# Mutating a minibinder against a Paenibacillus acetyltransferase

The target, a GCN5-related N-acetyltransferase from Paenibacillus: MKKIEDAFEPFPELETDRTRLRRIRWDDLEDMYDYCSVPEVSKYTVWDVHQSRDDTRRFIEFIMQRYDQQKVGPWGIEDKQSGALIGTCSFIQWDNRSQKAELGYVLSNRYWNRGYMTEAIGRVIEFGFNRLQLVRIEAKCHPDNAGSFRVMEKTGMKQEGRLRSYLKVKDRFEDILIYSILNPSLVQN

The starting 67-residue minibinder: MTKEEVKKLIIDALFSGDEEDIKKTARKIGLTDRQEKLFIRYISYFNMQPGSAEKKAEVIYNIVFSN

Folding the sequences together gives this model.
Amino acid sequence: MKKIEDAFEPFPELETDRTRLRRIRWDDLEDMYDYCSVPEVSKYTVWDVHQSRDDTRRFIEFIMQRYDQQKVGPWGIEDKQSGALIGTCSFIQWDNRSQKAELGYVLSNRYWNRGYMTEAIGRVIEFGFNRLQLVRIEAKCHPDNAGSFRVMEKTGMKQEGRLRSYLKVKDRFEDILIYSILNPSLVQN
Amino acid sequence: MTKEEVKKLIIDALFSGDEEDIKKTARKIGLTDRQEKLFIRYISYFNMQPGSAEKKAEVIYNIVFSN
């Protein structure tokens, strides 16, 4: 059985009409800090807003270590027109035996509501089904994070449930929505 | 195992993403079944966390070992 990790050596760059999904680079620091320091971007997440560029530098440093270890690492989402890093997406957790993975993603607030994340996530789902032979791709979000679950819906994911008091988010235990999409080539057999 | 040794293992697992690797780490730490479920549940959300690995590991440690 092939591991998902094997497809990340070399790193699988992907493209869409408006974006390039590539390795994160050190020169992405300013663009990444620009959105990671905005409270609205982290409002519905467990992670805290970046308070300084040092927070972002340490995050990029850890990403670079992950790439050096030839592990599954995040895609940086580059806007082709501006050349700016506008977000990240990745398979944040997976199970090779079940052939399933969970997506995580974040987008700069400057690019919200313009279809960028739907475009990028659609390409990643296609990669996961066609190149990784994943059976199932999942994503989770806070119930009030309409931007996130609308992306899930627009890419063809279906809500499977609401996990009660699933994560502690900003000092409260919150319900979390779970969405999934199944590989049509594999599940009908 | 000391808190610092546990945190180093959490950092190593933080970017793994492979559920089997995360479970092996949990067993190496000696987590209970409840603690392992919390570890698996939270660690992947901290993969997207901005900030230092040390800060992430401290928060995960506190979540897992609370109570």

The site spans a target helix bearing Phe62 and Arg66, a strand through Ile92 and Trp94, a loop around Trp47, and another strand at Tyr166 and Leu167. All structures and outcomes here are computed rather than measured, so real binding may differ.

## Design 1: Phe15Leu, Asp18Asn, Glu19Leu

We begin with leucine in place of Phe15 and Glu19, and asparagine in place of Asp18. Phe15 rests on target Phe62 and Arg66. Asp18 and Glu19 sit near the target's acidic Glu5 and Asp95, although Glu19 also pairs with its Lys100.

Swapped into the starting binder, these mutations boost predicted binding and become the baseline. Asn18 hydrogen-bonds to target Glu5, Leu19 lies against target Asp95, and Leu15 adds target Gln65. Relief of charge repulsion plausibly outweighs the lost salt bridge.

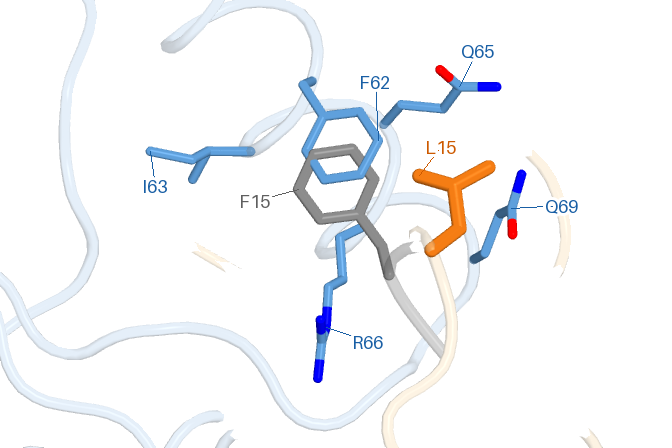
Leucine (orange) in place of Phe15 (gray), with target Phe62, Gln65 and Arg66 (blue). Only one of the repeated predictions is pictured each time, with dashes for its possible hydrogen bonds; only those that persist from model to model count as bonds in the text.

## Design 2: Gly17Ile, Met48Lys, Ala53Phe

Next come isoleucine in place of Gly17, lysine in place of Met48 and phenylalanine in place of Ala53. Gly17 pairs backbones with target Trp94, Met48 nestles among target Ile63, Arg66, Pro74 and Ile92, and Ala53 meets target Phe62.

All told, the variant is predicted to bind far more weakly. It cannot be placed reliably, perhaps because lysine brings charge into a largely nonpolar pocket.

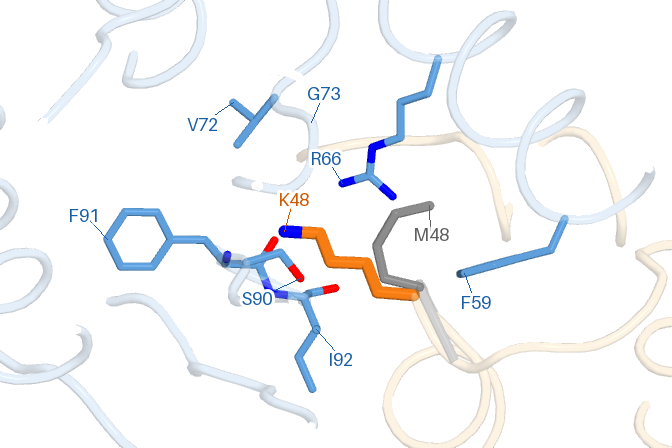
Lysine in place of Met48, overlaid on the baseline pose near target Arg66 and Ile92.

## Design 3: Asp21Asn, Arg41Lys, Tyr45Ala, Ala53Gln

Here we have asparagine in place of Asp21, lysine in place of Arg41, alanine in place of Tyr45 and glutamine in place of Ala53. Asp21 has no steady partner, while Ala53 meets target Phe62. On helix 3, Arg41 engages target Tyr166 and Leu167, and Tyr45 contacts target Tyr44, Val46 and Leu167.

Introduced together, they are a predicted improvement and carry forward. Ala45 keeps only target Leu167, Lys41 and Gln53 retain the old partners, and binder Ser16 gains a hydrogen bond to target Gln70. No single mutation can take the credit.

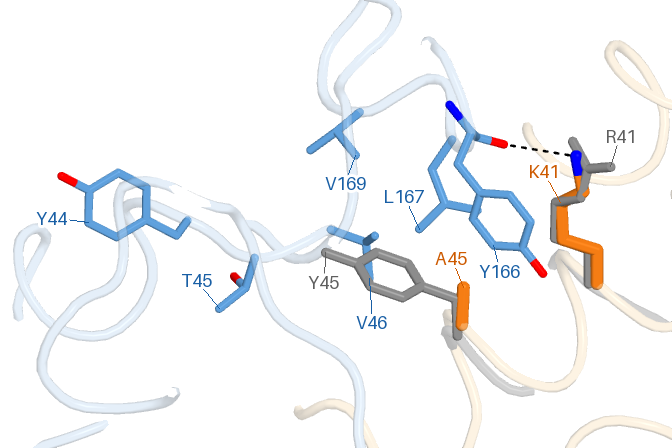
Alanine in place of Tyr45 and lysine in place of Arg41, with target Val46, Tyr166 and Leu167.

## Design 4: Leu19Ala, Ser44Pro, Pro50Asp

This design puts alanine in place of Leu19, proline in place of Ser44 and aspartate in place of Pro50. Leu19 contacts target Trp94 and Asp95, Ser44 bonds to target Glu102, and Pro50 tucks against target Cys36, Trp47, His50 and Phe59.

The modelled hold is much looser, with no dependable pose. Proline may disrupt helix 3, and aspartate probably suits the aromatic pocket poorly.

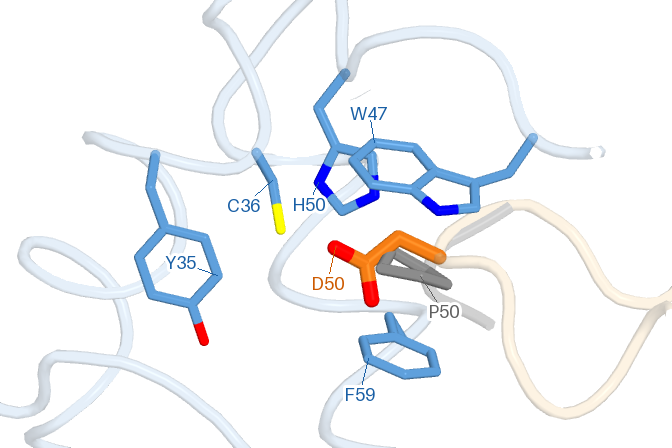
Aspartate in place of Pro50, overlaid on the baseline pose near target Trp47 and Phe59.

## Design 5: Glu20Leu, Gln53Met, Lys55Glu

Now leucine stands in place of Glu20, methionine in place of Gln53 and glutamate in place of Lys55. The originals respectively graze target Arg97, touch its Phe62 and form a salt bridge with its Asp48.

Against the baseline, the variant loses heavily on predicted affinity. Its placement is uncertain, possibly because the salt bridge turns into repulsion.

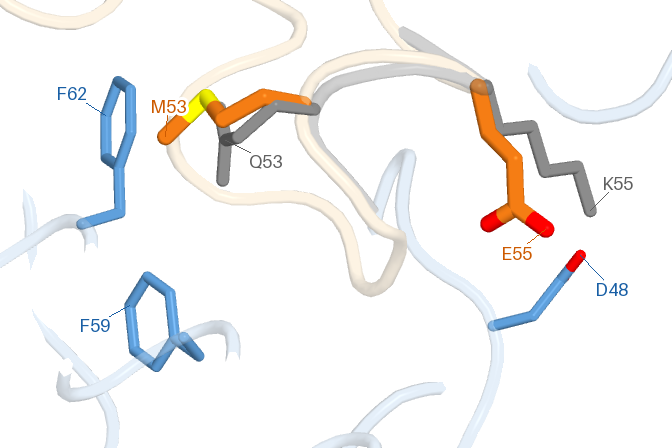
Glutamate in place of Lys55 and methionine in place of Gln53, overlaid on the baseline pose near target Asp48 and Phe62.

## Design 6: Leu15Ile, Ser16Val, Ile22Val

Isoleucine goes in place of Leu15, and valine in place of Ser16 and Ile22. Leu15 lies along the target's Phe62 helix, Ser16 bonds to its Gln70, and Ile22 brushes its Gln93.

The modelled complex suggests looser binding. Ile15 stays on the helix, but neither valine makes steady contact, so the lost serine hydrogen bond may matter.

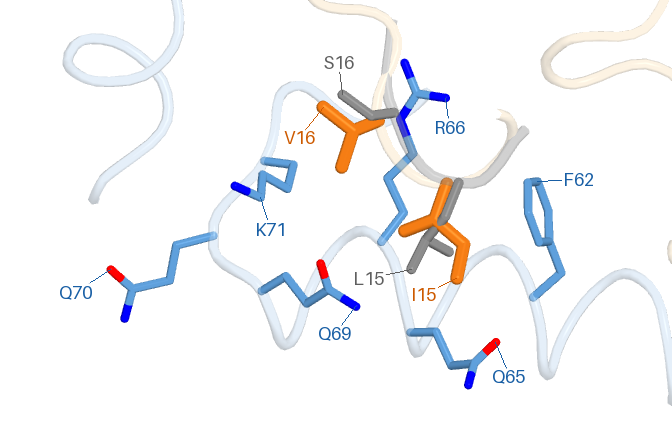
Isoleucine in place of Leu15 and valine in place of Ser16, with target Phe62 and Gln70.

## Design 7: Leu15Met, Ser16Ala, Asn18His, Ile40Val

We try methionine in place of Leu15, alanine in place of Ser16, histidine in place of Asn18 and valine in place of Ile40. The originals hydrogen-bond to target Arg66, Gln70, Glu5 and Gln93 respectively, Leu15 and Ile40 through their backbones.

Swapped into the baseline, these mutations impair predicted binding. His18 finds target Asn96, but the last three of those bonds disappear, which probably costs more.

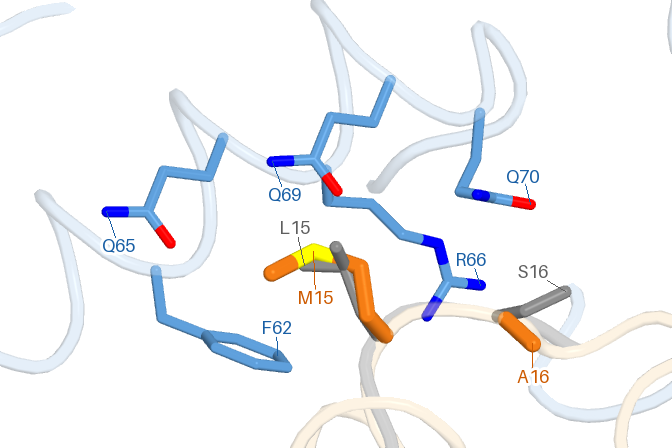
Methionine in place of Leu15 and alanine in place of Ser16, with target Arg66 and Gln70.

## Design 8: Asn18Lys, Tyr42Asp, Gln53Ile

This one has lysine in place of Asn18, aspartate in place of Tyr42 and isoleucine in place of Gln53. Asn18 contacts target Glu5 and Trp94, Tyr42 engages target Leu167 and Lys168, and Gln53 meets target Phe62.

Overall, it is expected to bind far more weakly. No trustworthy arrangement emerges, though losing the tyrosine's packing is one plausible cause.

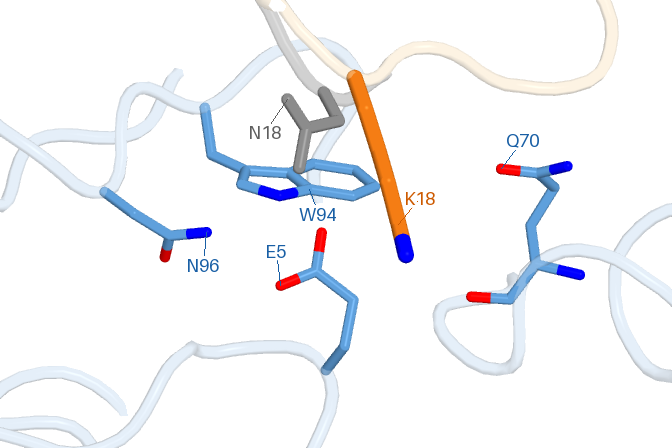
Lysine in place of Asn18, overlaid on the baseline pose near target Glu5 and Trp94.

## Design 9: Leu15Met, Leu19Pro, Phe46Leu

Consider methionine in place of Leu15, proline in place of Leu19 and leucine in place of Phe46. Leu15 lies on the target's Phe62 helix, Leu19 pairs backbones with its Trp94, and Phe46 touches its Val46.

In this binder, the set is a large predicted setback. The backbone pairing goes, as do the hydrogen bonds from binder Ser16 and Asn18. Proline lacks an amide hydrogen and probably unseats the neighboring loop.

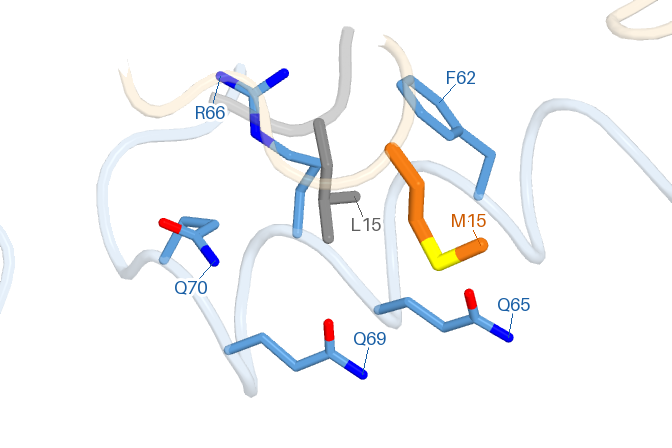
Methionine in place of Leu15, with target Phe62, Gln65 and Arg66.

## Design 10: Leu19Ala, Lys41Leu, Ser44Asn, Lys55Ile

Here alanine is in place of Leu19, leucine in place of Lys41, asparagine in place of Ser44 and isoleucine in place of Lys55. The originals make polar contacts with target Trp94, Tyr166, Glu102 and Asp48 respectively.

The computed grip is much looser, and the binder has no reliable position. Removing both lysines may sacrifice useful polar anchors.

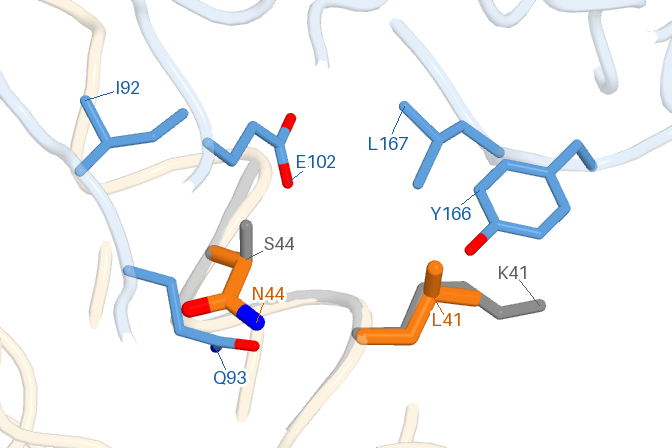
Leucine in place of Lys41 and asparagine in place of Ser44, overlaid on the baseline pose near target Glu102 and Tyr166.

## Design 11: Ser16Leu, Lys41Trp, Met48Asp

Next are leucine in place of Ser16, tryptophan in place of Lys41 and aspartate in place of Met48. The first two originals bond to target Gln70 and Tyr166, while Met48 sits against target Phe62, Arg66 and Pro74.

Against the baseline, the variant loses badly on predicted affinity and docks unconvincingly. As in design 2, burying a charge at binder position 48 is a likely contributor.

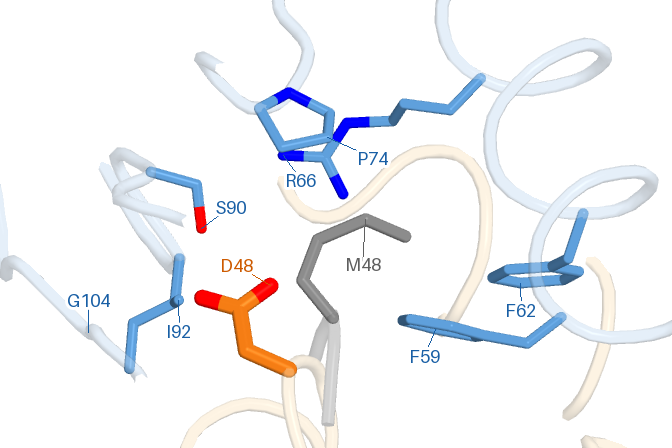
Aspartate in place of Met48, overlaid on the baseline pose near target Phe62, Arg66 and Pro74.

## Design 12: Thr25Ile, Lys41Arg, Ser44Ala

We put isoleucine in place of Thr25, arginine in place of Lys41 and alanine in place of Ser44. Thr25 has no steady partner, Lys41 engages target Tyr166 and Leu167, and Ser44 contacts target Gln93 and Glu102.

The modelled complex suggests tighter binding, and this becomes the baseline. Arg41 keeps the same partners, Ala44 gives up the bond to target Glu102, and Ile25 stays off the interface. The contacts hardly explain the gain; better-stabilized binder helices might.

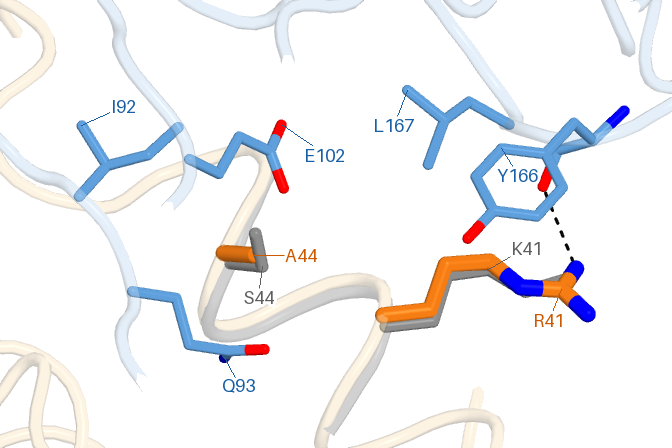
Arginine in place of Lys41 and alanine in place of Ser44, with target Gln93, Glu102 and Tyr166.

## Design 13: Asn18Gln, Ile40Leu, Pro50Lys

This design carries glutamine in place of Asn18, leucine in place of Ile40 and lysine in place of Pro50. Asn18 and Ile40 bond to target Glu5 and Gln93, and Pro50 occupies the pocket beside target Trp47.

Swapped in, the mutations severely impair predicted binding, leaving no credible pose. As in design 4, that pocket may reject a charged residue.

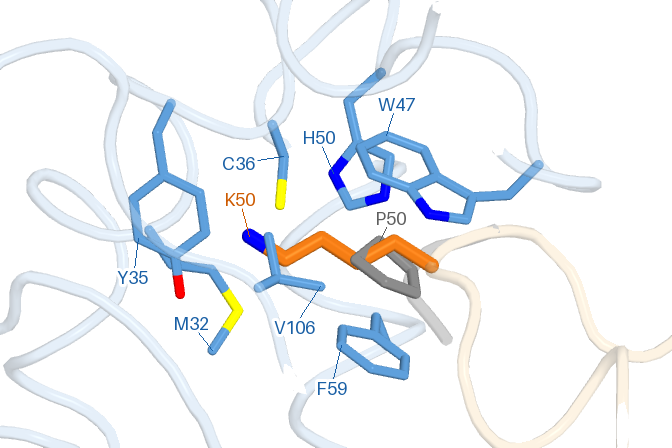
Lysine in place of Pro50, overlaid on the baseline pose near target Cys36, Trp47 and Phe59.

## Design 14: Leu15Trp, Ile40Leu, Gln53Ile

Now we have tryptophan in place of Leu15, leucine in place of Ile40 and isoleucine in place of Gln53. Leu15 and Gln53 both touch target Phe62, and Ile40 bonds to target Gln93.

All told, predicted binding is weaker. The mutated positions keep their partners, but binder Ser16 loses its bond to target Gln70, perhaps displaced by the bulky tryptophan.

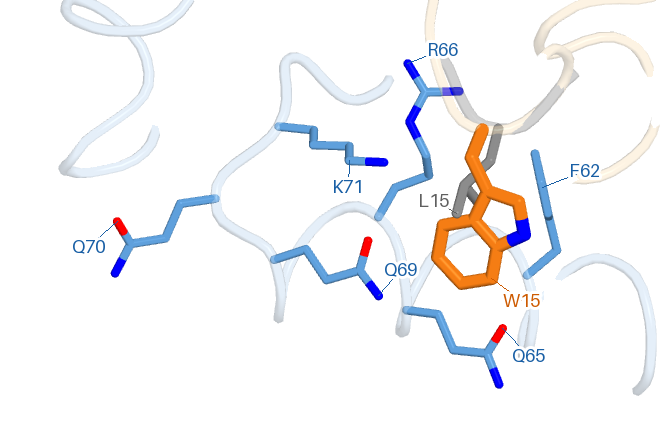
Tryptophan in place of Leu15, with target Phe62, Arg66 and Gln70.

## Design 15: Gly17Ala, Lys28Glu, Gln53Ala

Alanine goes in place of Gly17 and Gln53, and glutamate in place of Lys28. Gly17 pairs with target Trp94, Gln53 touches target Phe62, and Lys28 makes no steady contact.

Introduced here, the set is a predicted setback. Ala17 adds packing against target Ile92 and Trp94, but binder Asn47 loses its bond to that isoleucine's backbone. The added methyl may crowd this spot.

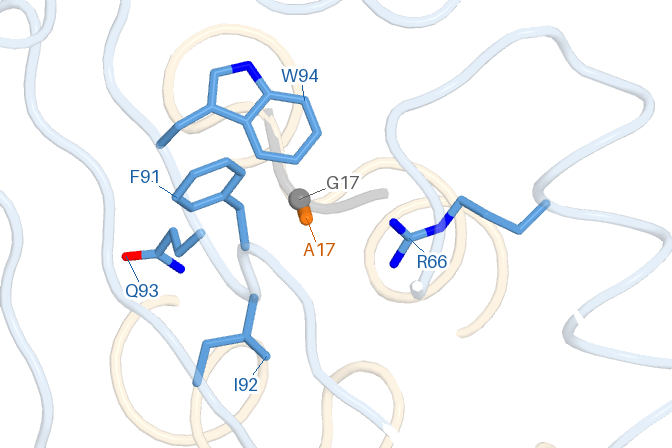
Alanine in place of Gly17, with target Ile92 and Trp94.

## What the target wants from a binder

The best is design 12, which builds on designs 1 and 3. Its interface is confidently modelled, and its predicted binding is far better than the starting binder's.

Its sequence: MTKEEVKKLIIDALLSGNLENIKKIARKIGLTDRQEKLFIRYIAAFNMQPGSQEKKAEVIYNIVFSN

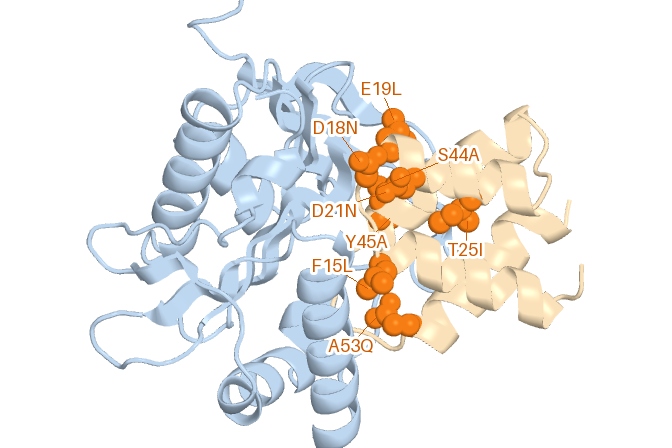
The final complex, with the target pale blue, the binder pale orange and side chains that differ from the start as orange spheres.

Because mutations always come in groups, preferences at single positions are inferences. The predictions favor a binder with Leu15 on the target's Phe62 helix, small polar Ser16 and Asn18 bonding to its Gln70 and Glu5, and Gly17 and Leu19 pairing with its Trp94 backbone. They also favor nonpolar Met48 and Pro50 in their pockets, Arg41 and Tyr42 against target Leu167 and its neighbors, and positive Lys55 near target Asp48. Alanine suffices at binder positions 44 and 45, with glutamine at 53.

In the binder, the predictions argue against charge at 48 or 50, acids facing target acids, proline at 19 or 44, added bulk at 17, and mutations that cost Ser16 its hydrogen bond.